User: An isoleucine sits in a helical stretch amid the strands and loops of a site on my target, a jacalin-type lectin domain-containing protein from Tachysurus. What does this site want from a minibinder?

Target: MTSIREVGGTGGKPFNFNGIETGTLLKRIQVWEGDSQIKAVMVWLTDDRSEQFGVMAGSQREFTFEKDEIFTSLSLWPDEDGTHLGAIKFTTNVGNQFYASMKSGTLQAEVKVDVATGKCIGIQGRSGAAINSFGFIMVKMLSA

Starting binder: KTYETKTKIEIEELKDGSYDAKIEAAVREVGEKKIKAAEVLVLYFSKEELEGVEDFANSFVQWLINQ

Here is the predicted structure of the unmutated complex.
């Protein structure tokens, strides 16, 4: 289990989309699976703001969090050469799960991410024609 | 309601000129013994975004108050 904030490579331009100013959380995510990498993500916050990163191509996967639904596990994979995001998997406290992955090639090693409180205020990473790197912005408790 | 608040910001510059930020915040309602929330965000800031990191930390405090 790790607290790595982003998985992927260093190309593209940085992005950060979060609900901090409006007191909001991640509500819905769409992920676009390309052949050898994740091509795009689109997210909605609970205040209904939304933003797209990357280019919407390939197959689409979608997940919508219910009220009080939080992450219980999260894994991210770099793509085959480590230059892009290759896959996303998470589970929630109500037993739902989400998995999106590039369609071909070999993912690099799974990065299991500490979801802490399970509350996510948004996403950050780097993007261009695809998702170069990606992470969820998680709220952690100050250590006991 | 009135809150007492604290923030702490730790910044590390990365090789590409961007920044790792650890933003700690704690809030307590005035008159209460128990801390309402004490939480941390760890996130990436570009050099340009770093100019607003204190405003971001203040927004995080408000986020905690409103949870």

Advisor: All structures and binding effects here come from computation, not from measurement at the bench. The starting binder is the first reference against which mutants are judged. It has no reliably placed pose, so none of its residues has known contacts.

User: What about arginine in place of Glu39, on the binder's third strand, and leucine in place of Phe56, on its helix?

Advisor: Predicted affinity decreases. The pose stays uncertain, so contacts offer no explanation.

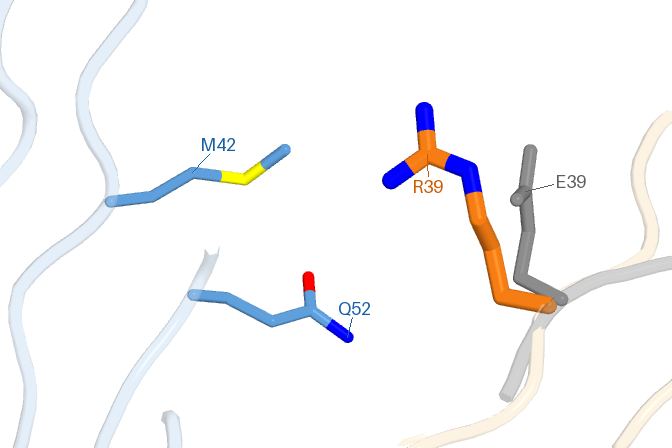
Arginine in place of Glu39 near target Met42 and Gln52, with the old binder overlaid on the new pose; close-ups show old side chains gray, new ones orange and target residues blue. These views use one predicted model apiece and draw its polar contacts as dashes; only those that persist from model to model count as bonds in the text.

User: Asparagine in place of Tyr44, on that strand, and threonine in place of the helix's Trp63?

Advisor: The pair is predicted to be deleterious, again without a dependable pose. Removing both large rings may cost packing surface.

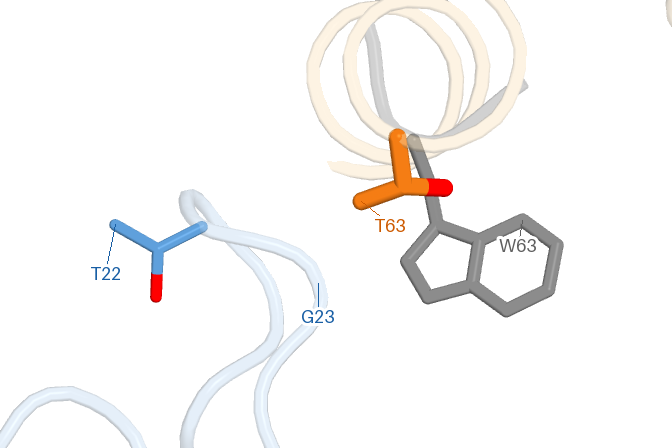
Threonine in place of Trp63 near target Thr22 and Gly23, with the old binder overlaid on the new pose.

User: Phenylalanine in place of Leu41, on the third strand, and leucine in place of the terminal Gln67?

Advisor: Predicted affinity decreases. Greater hydrophobicity does not settle the binder onto the target here.

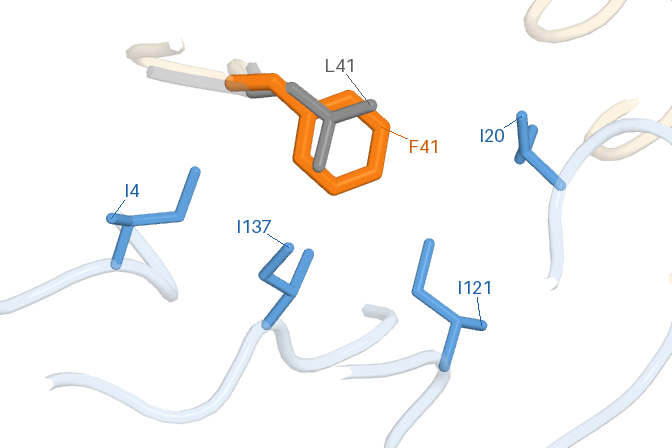
Phenylalanine in place of Leu41 near target Ile4, Ile20, Ile121 and Ile137, with the old binder overlaid on the new pose.

User: Tyrosine in place of both the third strand's Leu43 and Phe56?

Advisor: This is predicted to be deleterious. Each position gains a hydroxyl, but without a trustworthy pose the cause is unclear.

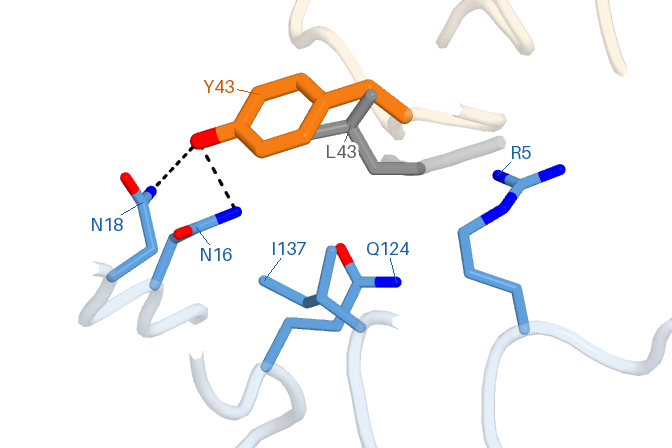
Tyrosine in place of Leu43 near target Asn16, Gln124 and Ile137.

User: Methionine in place of Glu39 and tyrosine in place of the helix's Glu49?

Advisor: Removing these negative charges is predicted to be roughly neutral. The pose remains unresolved, and the reference stays.

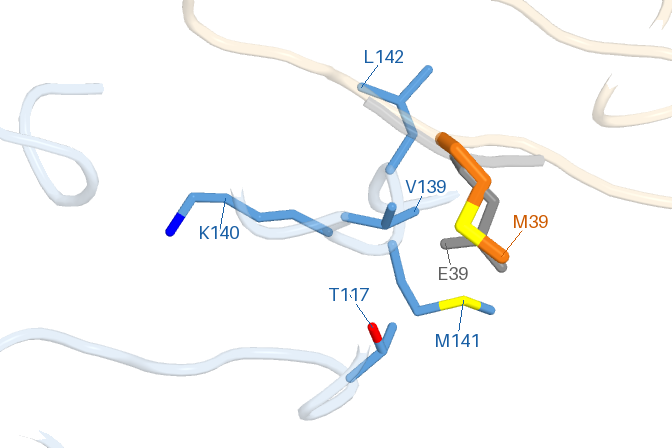
Methionine in place of Glu39 near target Val139, Lys140 and Met141.

User: Isoleucine in place of Leu43 and histidine in place of the helix's Phe60?

Advisor: Predicted affinity decreases, with no reliable contacts to show which mutation is responsible.

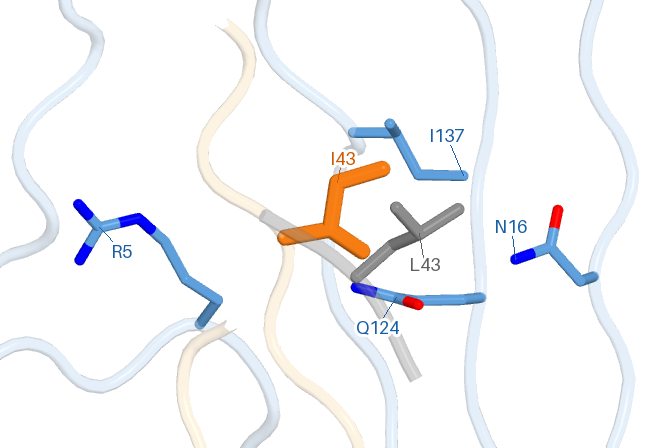
Isoleucine in place of Leu43 near target Asn16, Gln124 and Ile137.

User: Glutamate in place of Val40, also on the third strand, with isoleucine in place of Leu43?

Advisor: Predicted affinity increases, and both mutations enter the reference. A credible pose appears: Glu40 hydrogen-bonds backbone to backbone with target Lys140 and rests against that lysine and Leu142, while Ile43 lies against target Asn16 and Ile137. Glutamate may suit the lysine's positive charge, and branched isoleucine favors strands, but neither mutation is tested alone.

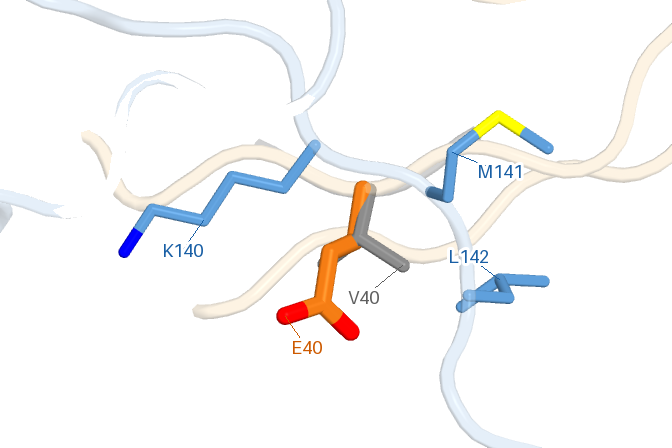
Glutamate in place of Val40 beside target Lys140, Met141 and Leu142.

User: Isoleucine in place of Glu12 and valine in place of Phe60? Glu12, on the first strand, touches target Met1, and Phe60 covers target Ile20 and Val139.

Advisor: Predicted affinity decreases sharply, and the pose becomes uncertain. Valine may be too small to cover that hydrophobic patch.

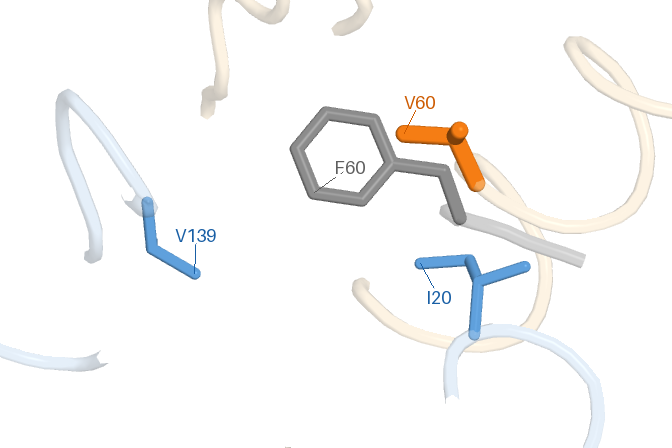
Valine in place of Phe60 near target Ile20 and Val139.

User: Valine in place of Glu12, and tryptophan in place of the second strand's Ala25, which grazes target Leu142?

Advisor: The pair is predicted to be strongly deleterious, with no dependable pose left. Tryptophan's bulk or the loss of glutamate could be responsible.

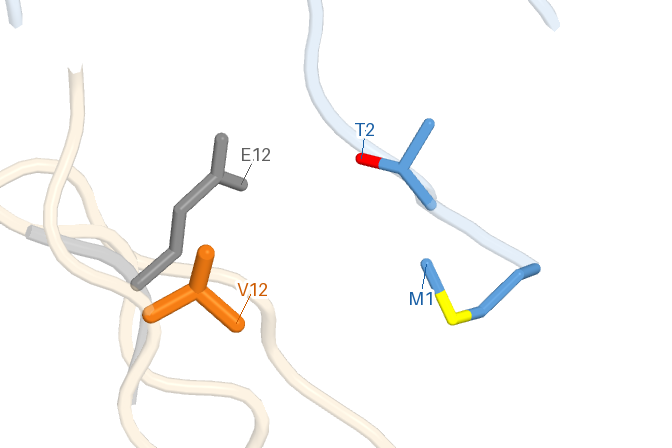
Valine in place of Glu12 near target Met1 and Thr2.

User: Glutamate in place of Asp20 and tyrosine in place of Phe60? Asp20, on the second strand, lies near the similarly charged target Glu6.

Advisor: Predicted affinity decreases greatly, and the binder's placement becomes doubtful. Glutamate preserves the possible repulsion, while tyrosine's hydroxyl may fit poorly against a nonpolar patch.

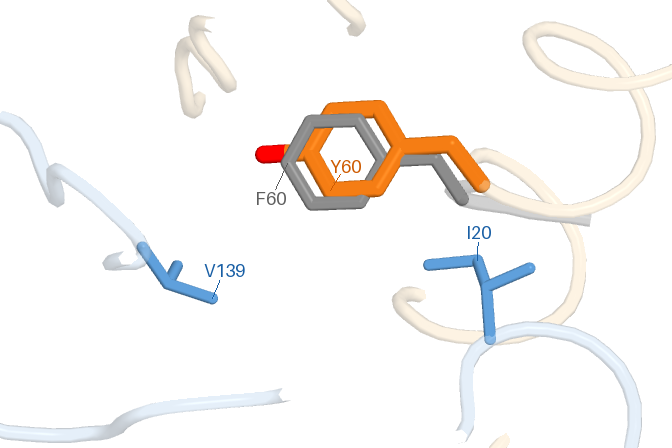
Tyrosine in place of Phe60 near target Ile20 and Val139.

User: Aspartate in place of Glu12 and isoleucine in place of Phe60, again at the contacts with target Met1, Ile20 and Val139?

Advisor: This is predicted to be highly deleterious, and the pose is lost. Charge and hydrophobicity are preserved, so side-chain length or shape probably matters at one or both positions.

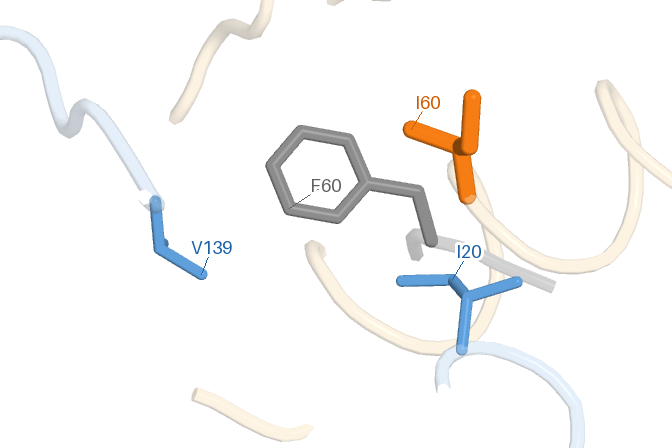
Isoleucine in place of Phe60 near target Ile20 and Val139.

User: Valine in place of Ala38 and glutamate in place of Gln67? Ala38, on the third strand, touches target Leu142 and pairs with its backbone; Gln67 brushes target Gly23 and Lys119.

Advisor: Predicted affinity decreases, and no reliable pose remains. Valine might crowd the backbone pairing, though the glutamate could also contribute.

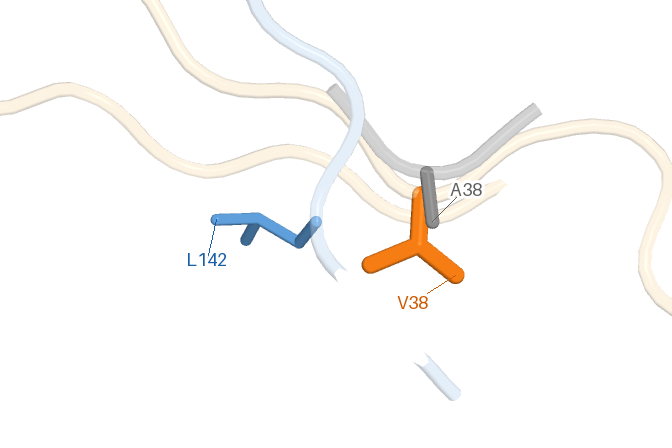
Valine in place of Ala38 near target Leu142.

User: Methionine in place of Glu10 and phenylalanine in place of Val42? Glu10, on the first strand, skims target Met1; Val42, on the third, touches target Ile4 and makes a backbone hydrogen bond to target Gln124.

Advisor: A large decrease in affinity is predicted, and the pose turns uncertain. The ring may be too bulky to let the strand lie close.

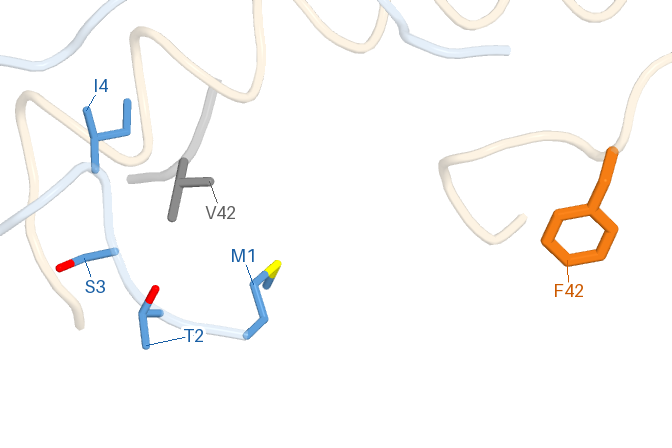
Phenylalanine in place of Val42 near target Ser3 and Ile4, with the mutant overlaid on the earlier design's pose.

User: Phenylalanine in place of Tyr44 and methionine in place of Gln67? Tyr44 rests on target Pro14 and has a backbone hydrogen bond to target Gln124.

Advisor: The combination is predicted to be deleterious. Phe44 keeps those contacts, adds packing against target Arg5 and Gln124, and gains a backbone hydrogen bond to target Asn16. Met67 only grazes target Lys119, while binder Trp63 loses that lysine and its hydrogen bond to target Thr24's backbone. These mixed changes give no clear explanation.

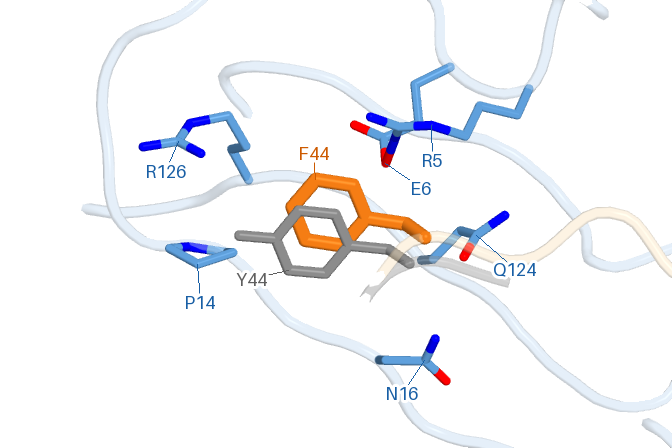
Phenylalanine in place of Tyr44 near target Arg5, Pro14, Asn16 and Gln124.

User: Lysine in place of Tyr44 and phenylalanine in place of Trp63? In the reference, Trp63 contacts target Ile20, Gly23, Leu25, Lys119, Ile121 and Val139, besides bonding to Thr24's backbone.

Advisor: Predicted affinity increases greatly, making this mutant the reference. Lys44 forms a salt bridge with target Glu6 and backbone hydrogen bonds to target Asn16 and Gln124. Phe63 keeps target Ile20, Gly23, Leu25 and Ile121, and binder Asp16 now touches target Thr10. Charge pairing plausibly helps, and the smaller ring may fit well, but their shares cannot be separated. Tryptophan's hydrogen bond appears dispensable.

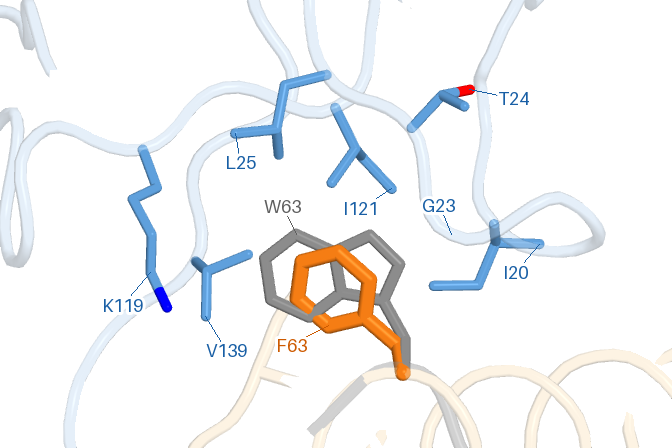
Phenylalanine in place of Trp63 near target Ile20, Gly23, Leu25 and Ile121.

User: Phenylalanine in place of Glu40, which meets target Lys140 and Leu142, and leucine in place of Phe60, over target Ile20 and Val139?

Advisor: Predicted affinity decreases steeply. Phe40 retains the backbone bond and touches target Leu142, but stops packing against target Lys140. Leu60 scarcely reaches target Ile20, and binder Lys44 approaches the positively charged target Arg126. Both poorer packing and repulsion may contribute.

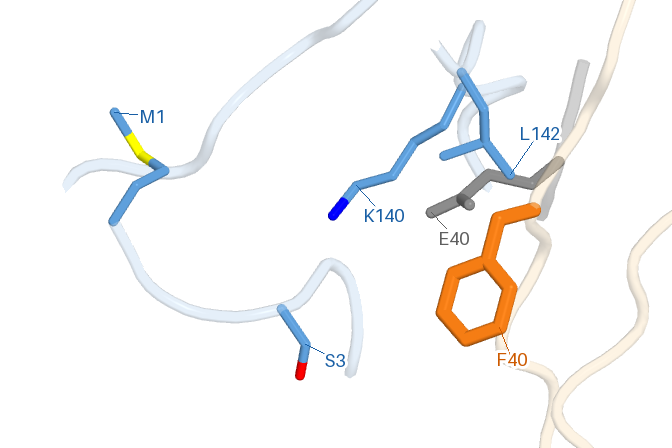
Phenylalanine in place of Glu40 beside target Lys140 and Leu142.

User: Glutamate in place of Thr2, in a loop, and threonine in place of Ser18, on the second strand? Neither old residue touches the target consistently.

Advisor: The pair is predicted to be beneficial, and both mutations join the reference. Glu2 makes no lasting contact, but Thr18 rests against target Pro14. Its extra methyl group may suit proline's nonpolar ring, though that effect is not isolated.

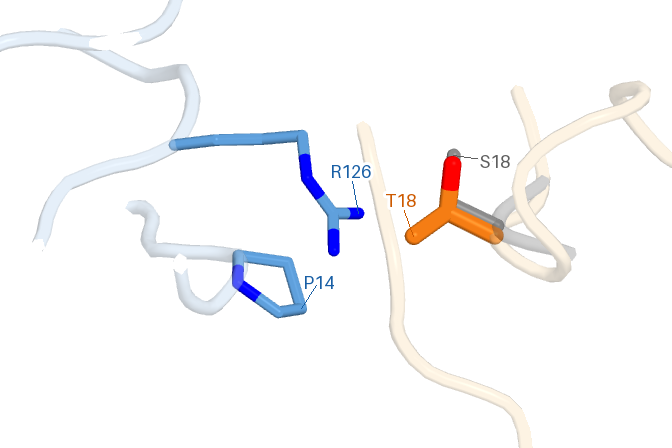
Threonine in place of Ser18 near target Pro14 and Arg126.

User: Leucine in place of Val27 and glutamate in place of Val42? Val27, on the second strand, has no persistent target contact; Val42 bonds to target Gln124 through backbone.

Advisor: Predicted affinity is about unchanged, so the reference stays. Leu27 likewise makes no persistent contact, and Glu42 keeps the bond, which probably needs no particular side chain. Binder Leu41 gains target Ile121 and Val139, and Phe63 also reaches that valine, while binder Asp16 leaves target Thr10.

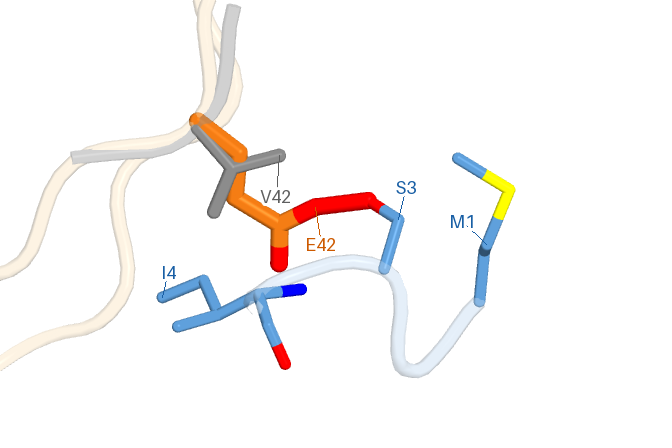
Glutamate in place of Val42 near target Met1, Ser3 and Ile4.

User: Tyrosine in place of Thr18, against target Pro14, and alanine in place of Glu40, against target Lys140 and Leu142?

Advisor: This is predicted to be severely deleterious. Tyr18 still touches the proline. Ala40 keeps the backbone bond and the leucine contact but, like Phe40, loses packing against the lysine, suggesting that glutamate's side chain matters. Binder Leu41 gains target Ile121 and Val139, but binder Asp16 loses target Thr10, and Lys44 loses its bond to target Asn16.

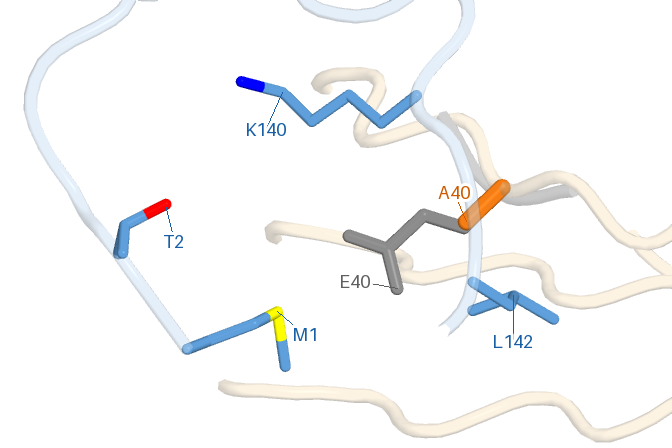
Alanine in place of Glu40 beside target Lys140 and Leu142.

User: Which design is best overall?

Advisor: The reference carrying Glu2, Thr18, Glu40, Ile43, Lys44 and Phe63. Its predicted affinity is far above the starting binder's, and its interface is modelled with confidence.

Final binder: KEYETKTKIEIEELKDGTYDAKIEAAVREVGEKKIKAAEELVIKFSKEELEGVEDFANSFVQFLINQ

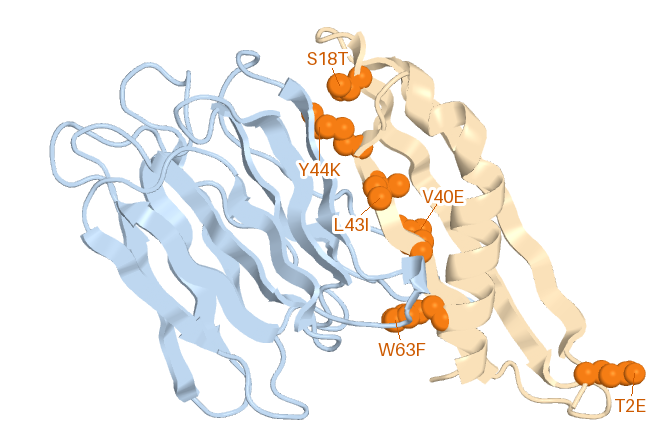
The final complex, with the target pale blue, the binder pale orange and side chains that differ from the start as orange spheres.

User: So what does this target want?

Advisor: The predictions favor a strand held by backbone hydrogen bonds, from binder Ala38 and Glu40 to target Leu142 and Lys140, and from binder Val42 and Lys44 to target Gln124. Along it, they favor a small residue at 38, glutamate at 40, isoleucine at 43 against target Ile137, and lysine at 44 opposite target Glu6. Nearby, binder Thr18 covers target Pro14, and binder Asp16 forms a salt bridge with target Arg126.

They also favor a helix that surrounds target Ile20 with binder Phe56, Ser59, Phe60 and Phe63, the last extending to target Leu25 and Ile121. Binder Glu49 and Gln67 add hydrogen bonds to target Asn16 and Lys119.

Because mutations come in pairs, the warnings for single positions are inferences. The predictions argue against replacing binder Phe60, Glu12 or Gln67, putting large rings at 18, 25 or 42, or trading Glu40 for a nonpolar side chain.